The target was a DUF551 domain-containing protein from Mesorhizobium.

Target sequence: MADRVTITEALQEALGLAKLAARLTGCRRDDDYVAGVRAKIEAAISFGIARPLDEYHEDYGFVTWWTWRDGAWLGEPSYIGSPNCSDWPGYPTHWTPHPEFPEAPQ

Starting minibinder: SKSFKERLAELAKKYEDDPEMQNIIAAVGEGYDIDDDDELYAVFRRAFGDDKSREEIVELILKLQKIILVEAIEEEDNPQAIKIYHEILDEIFN

The two are predicted to dock like this:
């Protein structure tokens, strides 16, 4: 059975190739194009990695909240609020950016 | 999940009738772990001789990068992940 590639694995492979290309463009020259490719891939990798609560900011908007419980990560929707709300439940420890919403219904 | 060397081996099999792809895949596999830039370049020079410039070799590496991302799209069921891959491809190759 073939293993499926995760988004993080594919992006890390693509990042490795971008770094390899950068090394060949003059053995350490920061080509604007190649450096741009690295920056875009690094940003995408960070988007998919769960981040600790102290990195959250209200300007990020809707997120998924994560709690480690009984050997698994449990995700909760944005409707439970945010850490700055007075009725914040307090148990989430991490967050991930919310996936892009579907197009609004007509 | 699959190691990068395993991915390269599968790609080499898929592109077995494409000598240019065979050469770049093999060179990437050999060079990926090399820390010395002169040794790294020697791997690619050995693979391509005088037939390709340094810039043309870089273009082949970026072509391989595109192939890896496109194949990840083809395996992906999650629409949000597919959209992220497409955004990256658009930013890199446009």
């Amino acid at each position: 059975m073939a293993d499926r590639v995760t988004i993080t694995e594919a992006l890390q492979e693509a990042l490795g190739l971008a770094k390899l290309a950068a090394r060949l463009t003059g053995c350490r020259r920061d080509d604007d194009y190649v450096a741009g490719v690295r920056a875009k891939i690094e940003a995408a990798i960070s988007f998919g990695i769960a981040r600790p609560l102290d990195e959250y900011h209200e300007d990020y908007g809707f997120v998924t909240w994560w709690t480690w419980r009984d050997g698994a990560w449990l995700g909760e929707p944005s409707y439970i609020g945010s850490p700055n709300c007075s009725d914040w439940p307090g148990y989430p420890t991490h967050w991930t950016p919310h996936p892009e919403f579907p197009e609004a219904p007509q | 999940s699959k190691s990068f060397k395993e991915r390269l081996a599968e790609l080499a099999k898929k592109y077995e009738d494409d000598p240019e792809m065979q050469n770049i895949i093999a060179a990437v596999g050999e060079g990926y772990d090399i820390d010395d830039d002169d040794e790294l370049y020697a791997v690619f020079r050995r693979a391509f001789g005088d037939d390709k410039s340094r810039e043309e070799i870089v273009e082949l590496i970026l072509k391989l990068q595109k192939i890896i991302l496109v194949e990840a799209i083809e395996e992906e069921d999650n629409p949000q992940a597919i959209k992220i891959y497409h955004e990256i491809l658009d930013e890199i190759f446009n």

All the structures and binding effects here came from computer prediction, not from measurements at the bench.

## Mutant 1: position 83

The K83Y form of the binder was predicted to grip the target about as tightly as the starting design, which remained the running best. Lys83, in the binder's fifth helix, had only grazed target Glu100, and tyrosine found no lasting partner, so little seemed to be at stake.

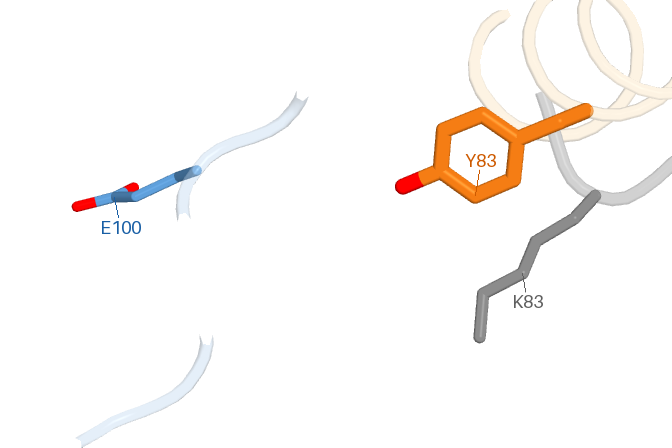
K83Y beside target Glu100, with the old side chain gray, the new one orange and the target blue. These views use one predicted model apiece and draw its polar contacts as dashes; the text follows the consensus of the predictions, so the two can differ.

## Mutant 2: position 7

Following R7Y, predicted binding was sharply reduced. Arg7, in the binder's first helix, had rested against target Val5 and formed a salt bridge with Glu13. The mutant could not be placed reliably, perhaps because neutral tyrosine could not replace that charge pair.

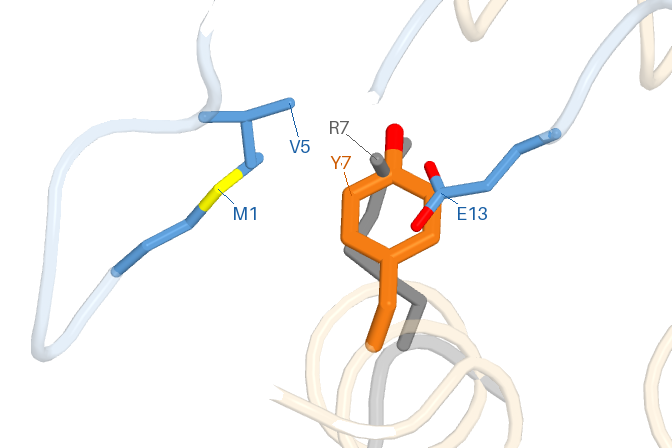
R7Y with target Met1, Val5 and Glu13.

## Mutant 3: positions 65 and 80

Owing to Q65Y and Q80A, the modelled complex weakened greatly. Binder Gln65 had sat against target Ala14 and Leu17, while binder Gln80 had hydrogen-bonded to the backbone of target Glu100. A bulky ring may have crowded the first site, but with the pose uncertain, neither substitution could be singled out.

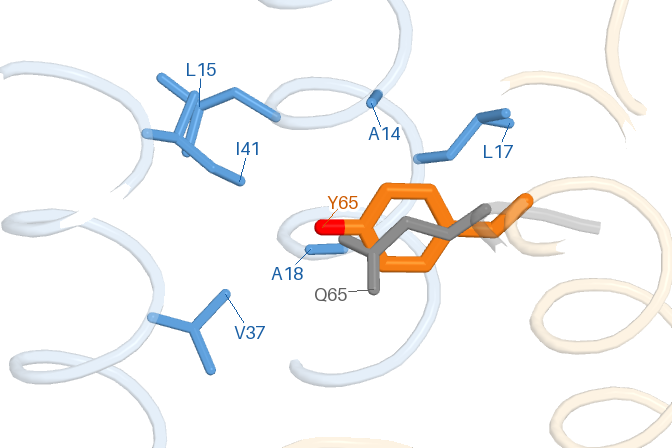
Q65Y among target Ala14, Leu17, Ala18, Val37 and Ile41.

## Mutant 4: positions 41 and 75

The Y41R, E75Q form was predicted to grip more tightly, and it became the running best. In the binder's third helix, Tyr41 had leaned on target Leu24, whereas arginine hydrogen-bonded to the backbone of target Arg23. In the fourth, Gln75 kept the glutamate's bond to the target's Val5 backbone and added packing and a backbone hydrogen bond with Arg4. Either substitution could have helped.

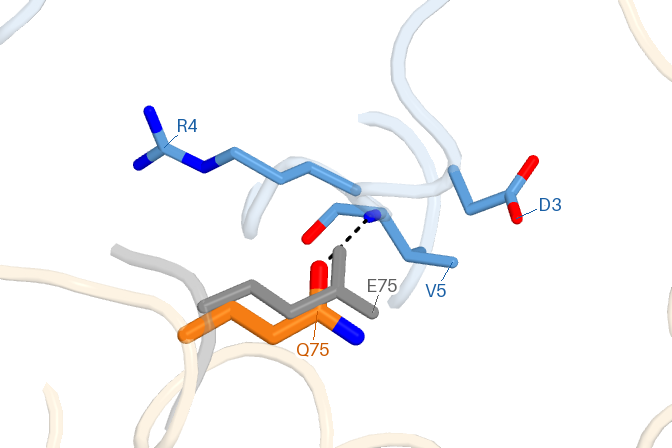
E75Q with target Asp3, Arg4 and Val5, the old binder laid onto the new pose.

## Mutant 5: position 78

Following N78I, predicted binding fell steeply, and no dependable pose emerged. Binder Asn78 had made no steady target contact, so the contacts did not explain this. Asparagine may have shaped the loop leading into the fifth helix.

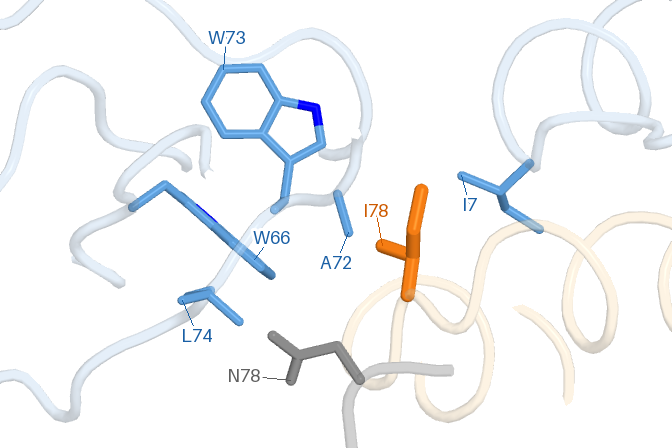
N78I near target Ile7, Trp66 and Trp73, the mutant laid onto the earlier pose.

## Mutant 6: positions 28, 68, 72 and 85

With V28M, I68D, A72V and Y85I, the modelled complex became much weaker. All four binder positions had touched hydrophobic target residues: Val28 met Leu17 and Leu20, Ile68 met Ala10, and Ala72 and Tyr85 met Ile7. Burying an aspartate could have been costly, though the unresolved pose left the cause open.

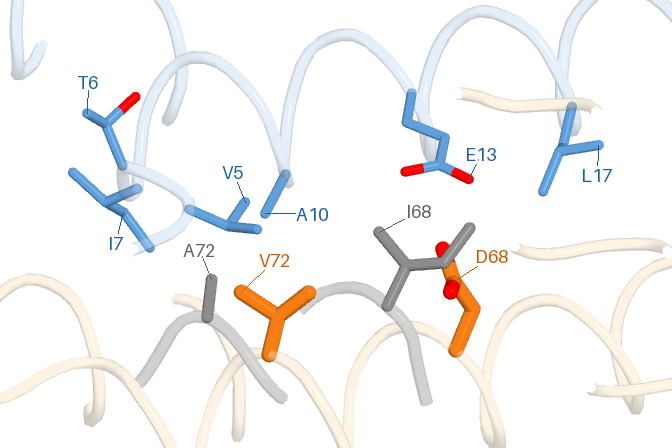
A72V and I68D with target Val5, Ile7, Ala10 and Glu13.

## Mutant 7: position 55

The E55R form was expected to hold the target more tightly, and it took over as the running best. Glu55, in the binder's fourth helix, had lacked a steady partner. Arginine reached target Asp30 and formed a salt bridge, which apparently outweighed the like charge of neighboring Arg29.

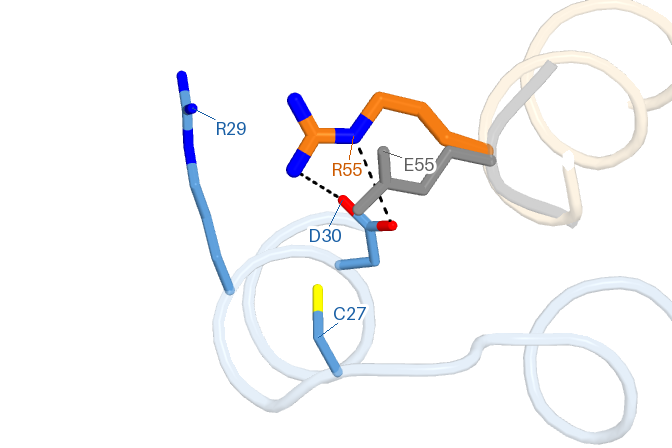
E55R with target Cys27, Arg29 and Asp30, the old binder laid onto the new pose.

## Mutant 8: positions 48, 65, 84 and 91

Following F48L, Q65A, I84Q and E91F, predicted binding was enhanced, giving a new running best. Binder Ala65 gave up a hydrogen bond but still nestled against target Ala14 and Leu17, suggesting that a small side chain sufficed. Binder residue 91 traded a salt bridge with target Arg51 for packing and a backbone hydrogen bond with Lys40.

Binder residue 84 let go of target Tyr60 and Trp95, and residue 48 had no steady contact before or after. The gain could not be assigned to any one substitution.

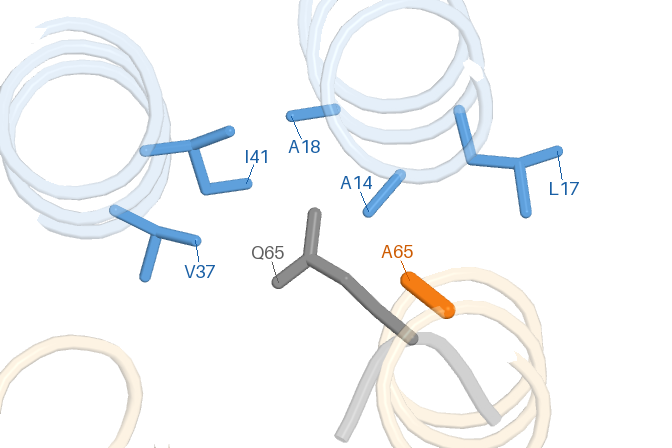
Q65A among target Ala14, Leu17, Ala18, Val37 and Ile41.

## Mutant 9: positions 55 and 84

Owing to R55A and Q84V, the modelled complex weakened. Binder Val84 touched target Thr93 and His94, where glutamine had been idle, but binder Ala55 could not form the salt bridge to target Asp30. That loss plausibly outweighed the new packing.

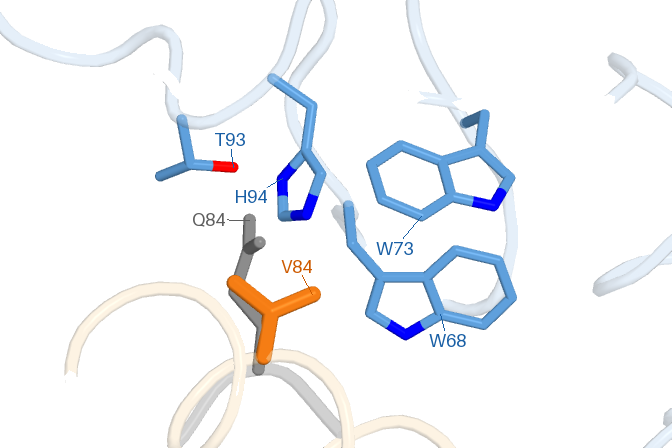
Q84V near target Trp68, Trp73, Thr93 and His94, the old binder laid onto the new pose.

## Mutant 10: positions 1 and 84

The S1V, Q84E form was predicted to grip less tightly. Binder residue 1 only brushed the target, at Glu9 before and also Asp3 afterward, and the new Glu84 scarcely reached target Ile49. Binder Arg54 stopped packing against target Thr25, but the contacts offered no clear explanation.

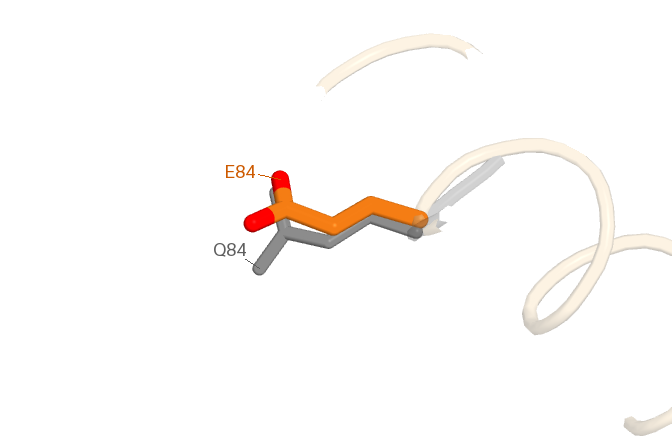
Q84E, the old binder laid onto the new pose, with no target residue close enough to draw.

## Mutant 11: positions 1, 4, 31 and 37

Following S1Y, F4Y, G31W and D37W, predicted binding was greatly reduced. Binder Tyr1 settled against target Glu9, but Tyr4 lost the phenylalanine's contact with target Leu17, and Trp31 found no partner. Binder Trp37 lay against target Leu24 in place of the aspartate's salt bridge to Arg23. Binder Asp35 and Leu40 also lost contacts with that arginine, suggesting that an anchor had loosened.

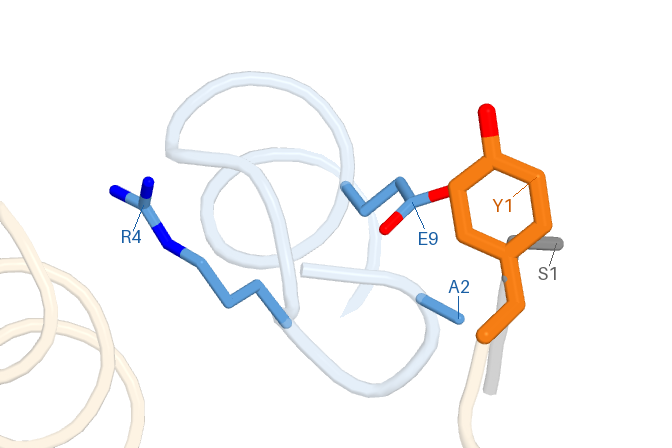
S1Y with target Ala2, Arg4 and Glu9.

## Mutant 12: positions 54 and 55

With R54K and R55Y, the modelled complex lost strength. Binder Lys54 still touched target Thr25 but lacked the arginine's hydrogen bond to its backbone, and binder Tyr55 gave up the salt bridge to target Asp30. Both losses probably loosened the hold on this end of the target.

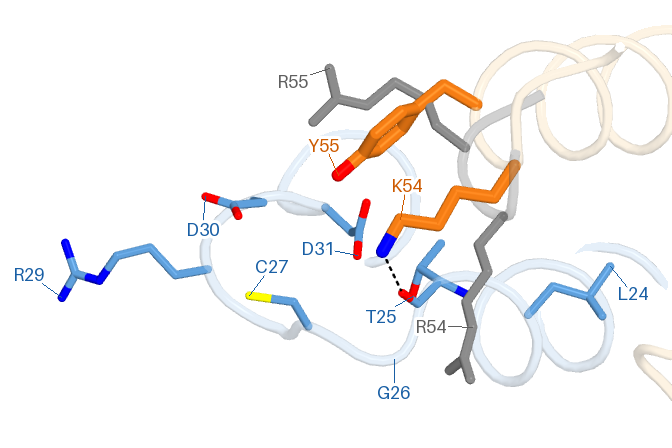
R54K and R55Y with target Thr25, Gly26, Arg29 and Asp30.

## Mutant 13: positions 4, 36, 62 and 68

The F4L, D36E, L62R, I68A form was predicted to grip far less tightly. Binder Phe4 had covered target Glu13 and Leu17, Leu62 had met Ala18 and Tyr33, and Ile68 had met Ala10 and Glu13, while Asp36 only skimmed Arg23. No reliable pose remained, possibly because two hydrophobic side chains shrank and a third became charged.

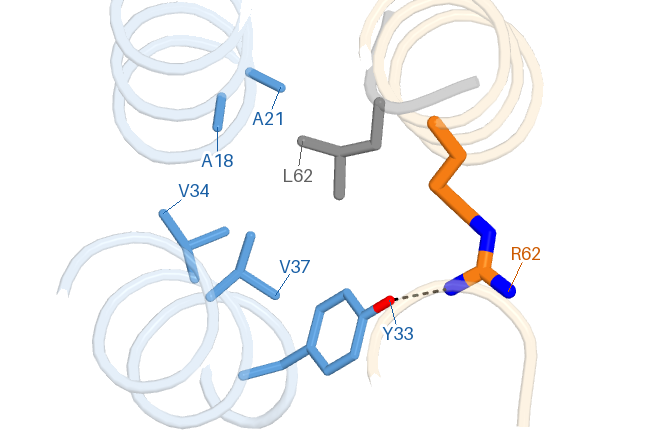
L62R among target Ala18, Ala21, Tyr33, Val34 and Val37.

## Mutant 14: positions 62, 64, 68 and 92

Following L62K, L64K, I68K and I92W, predicted binding dropped sharply, and the binder's placement became uncertain. Three lysines replaced side chains of its fourth helix that had covered target residues including Ala10, Leu17 and Ala18, a largely nonpolar surface ill suited to charge. Tryptophan may also have been too large where binder Ile92 had met target Lys40 and Ile41.

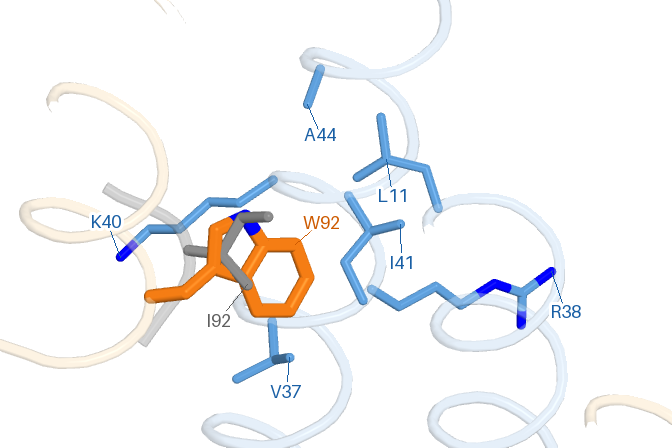
I92W near target Leu11, Val37, Lys40 and Ile41, the mutant laid onto the earlier pose.

## Mutant 15: positions 31, 55, 61 and 72

Owing to G31I, R55K, I61L and A72Y, the modelled complex weakened. Binder Ile31 and Leu61 both gained packing on target Leu20, but Val28 and Phe44 lost it, and residue 61 left target Leu17. Binder Tyr72 extended the alanine's contact with target Ile7 to Val5, Thr6 and Ala10. Binder Lys55, though still positive, hardly reached target Asp30, which may have contributed to the decline.

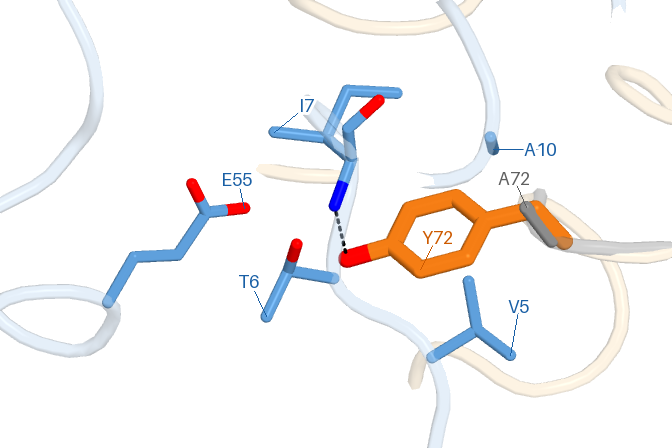
A72Y with target Val5, Thr6, Ile7 and Ala10.

## Mutant 16: positions 1 and 72

The S1W, A72I form was expected to grip much less tightly. Binder Trp1 made no lasting contact. Ile72 added packing on target Val5 and Ala10, but binder Lys2 and Gln75 lost their hydrogen bonds to the target backbone at Asp3 and Val5. The extra bulk may have displaced this stretch of the target.

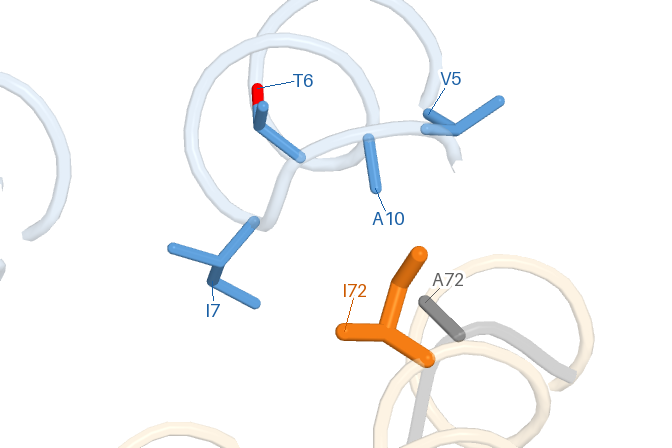
A72I with target Val5, Thr6, Ile7 and Ala10.

The best design overall was mutant 8, carrying Y41R, F48L, E55R, Q65A, E75Q, I84Q and E91F. It was predicted to bind far better than the starting design, with a confidently modelled interface.

Final minibinder: SKSFKERLAELAKKYEDDPEMQNIIAAVGEGYDIDDDDELRAVFRRALGDDKSRREIVELILKLAKIILVEAIEQEDNPQAIKQYHEILDFIFN

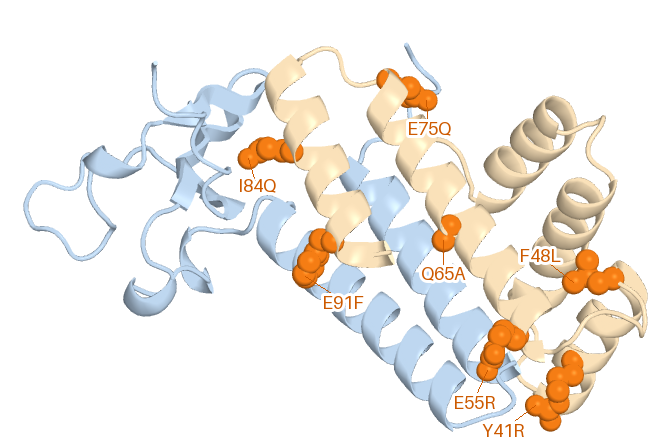
The final complex, with the target pale blue, the binder pale orange and the side chains that differ from the start as orange spheres.

The predictions favored a hydrophobic binder face along the target helix from Ile7 to Leu24. Binder Phe4, Val28, Leu40, Phe44, Val58, Ile61, Leu62, Leu64, Ile68, Leu69 and Tyr85 supplied it, with small alanines at 65 and 72. Binder Phe91 and Ile92 extended the packing to target Lys40 and Ile41.

Around that face, they favored matched charges: binder Arg7 with target Glu13, Asp37 with Arg23, and Arg55 with Asp30. The two arginines had the clearest support, since each was tested by a single substitution. Binder Lys2, Arg54 and Gln75 added hydrogen bonds to the target backbone.

The predictions argued against breaking those salt bridges or replacing binder Asn78 with isoleucine. Less certainly, since these substitutions came in groups, they disfavored charges within the hydrophobic face and extra bulk at binder position 72, even when it added contacts.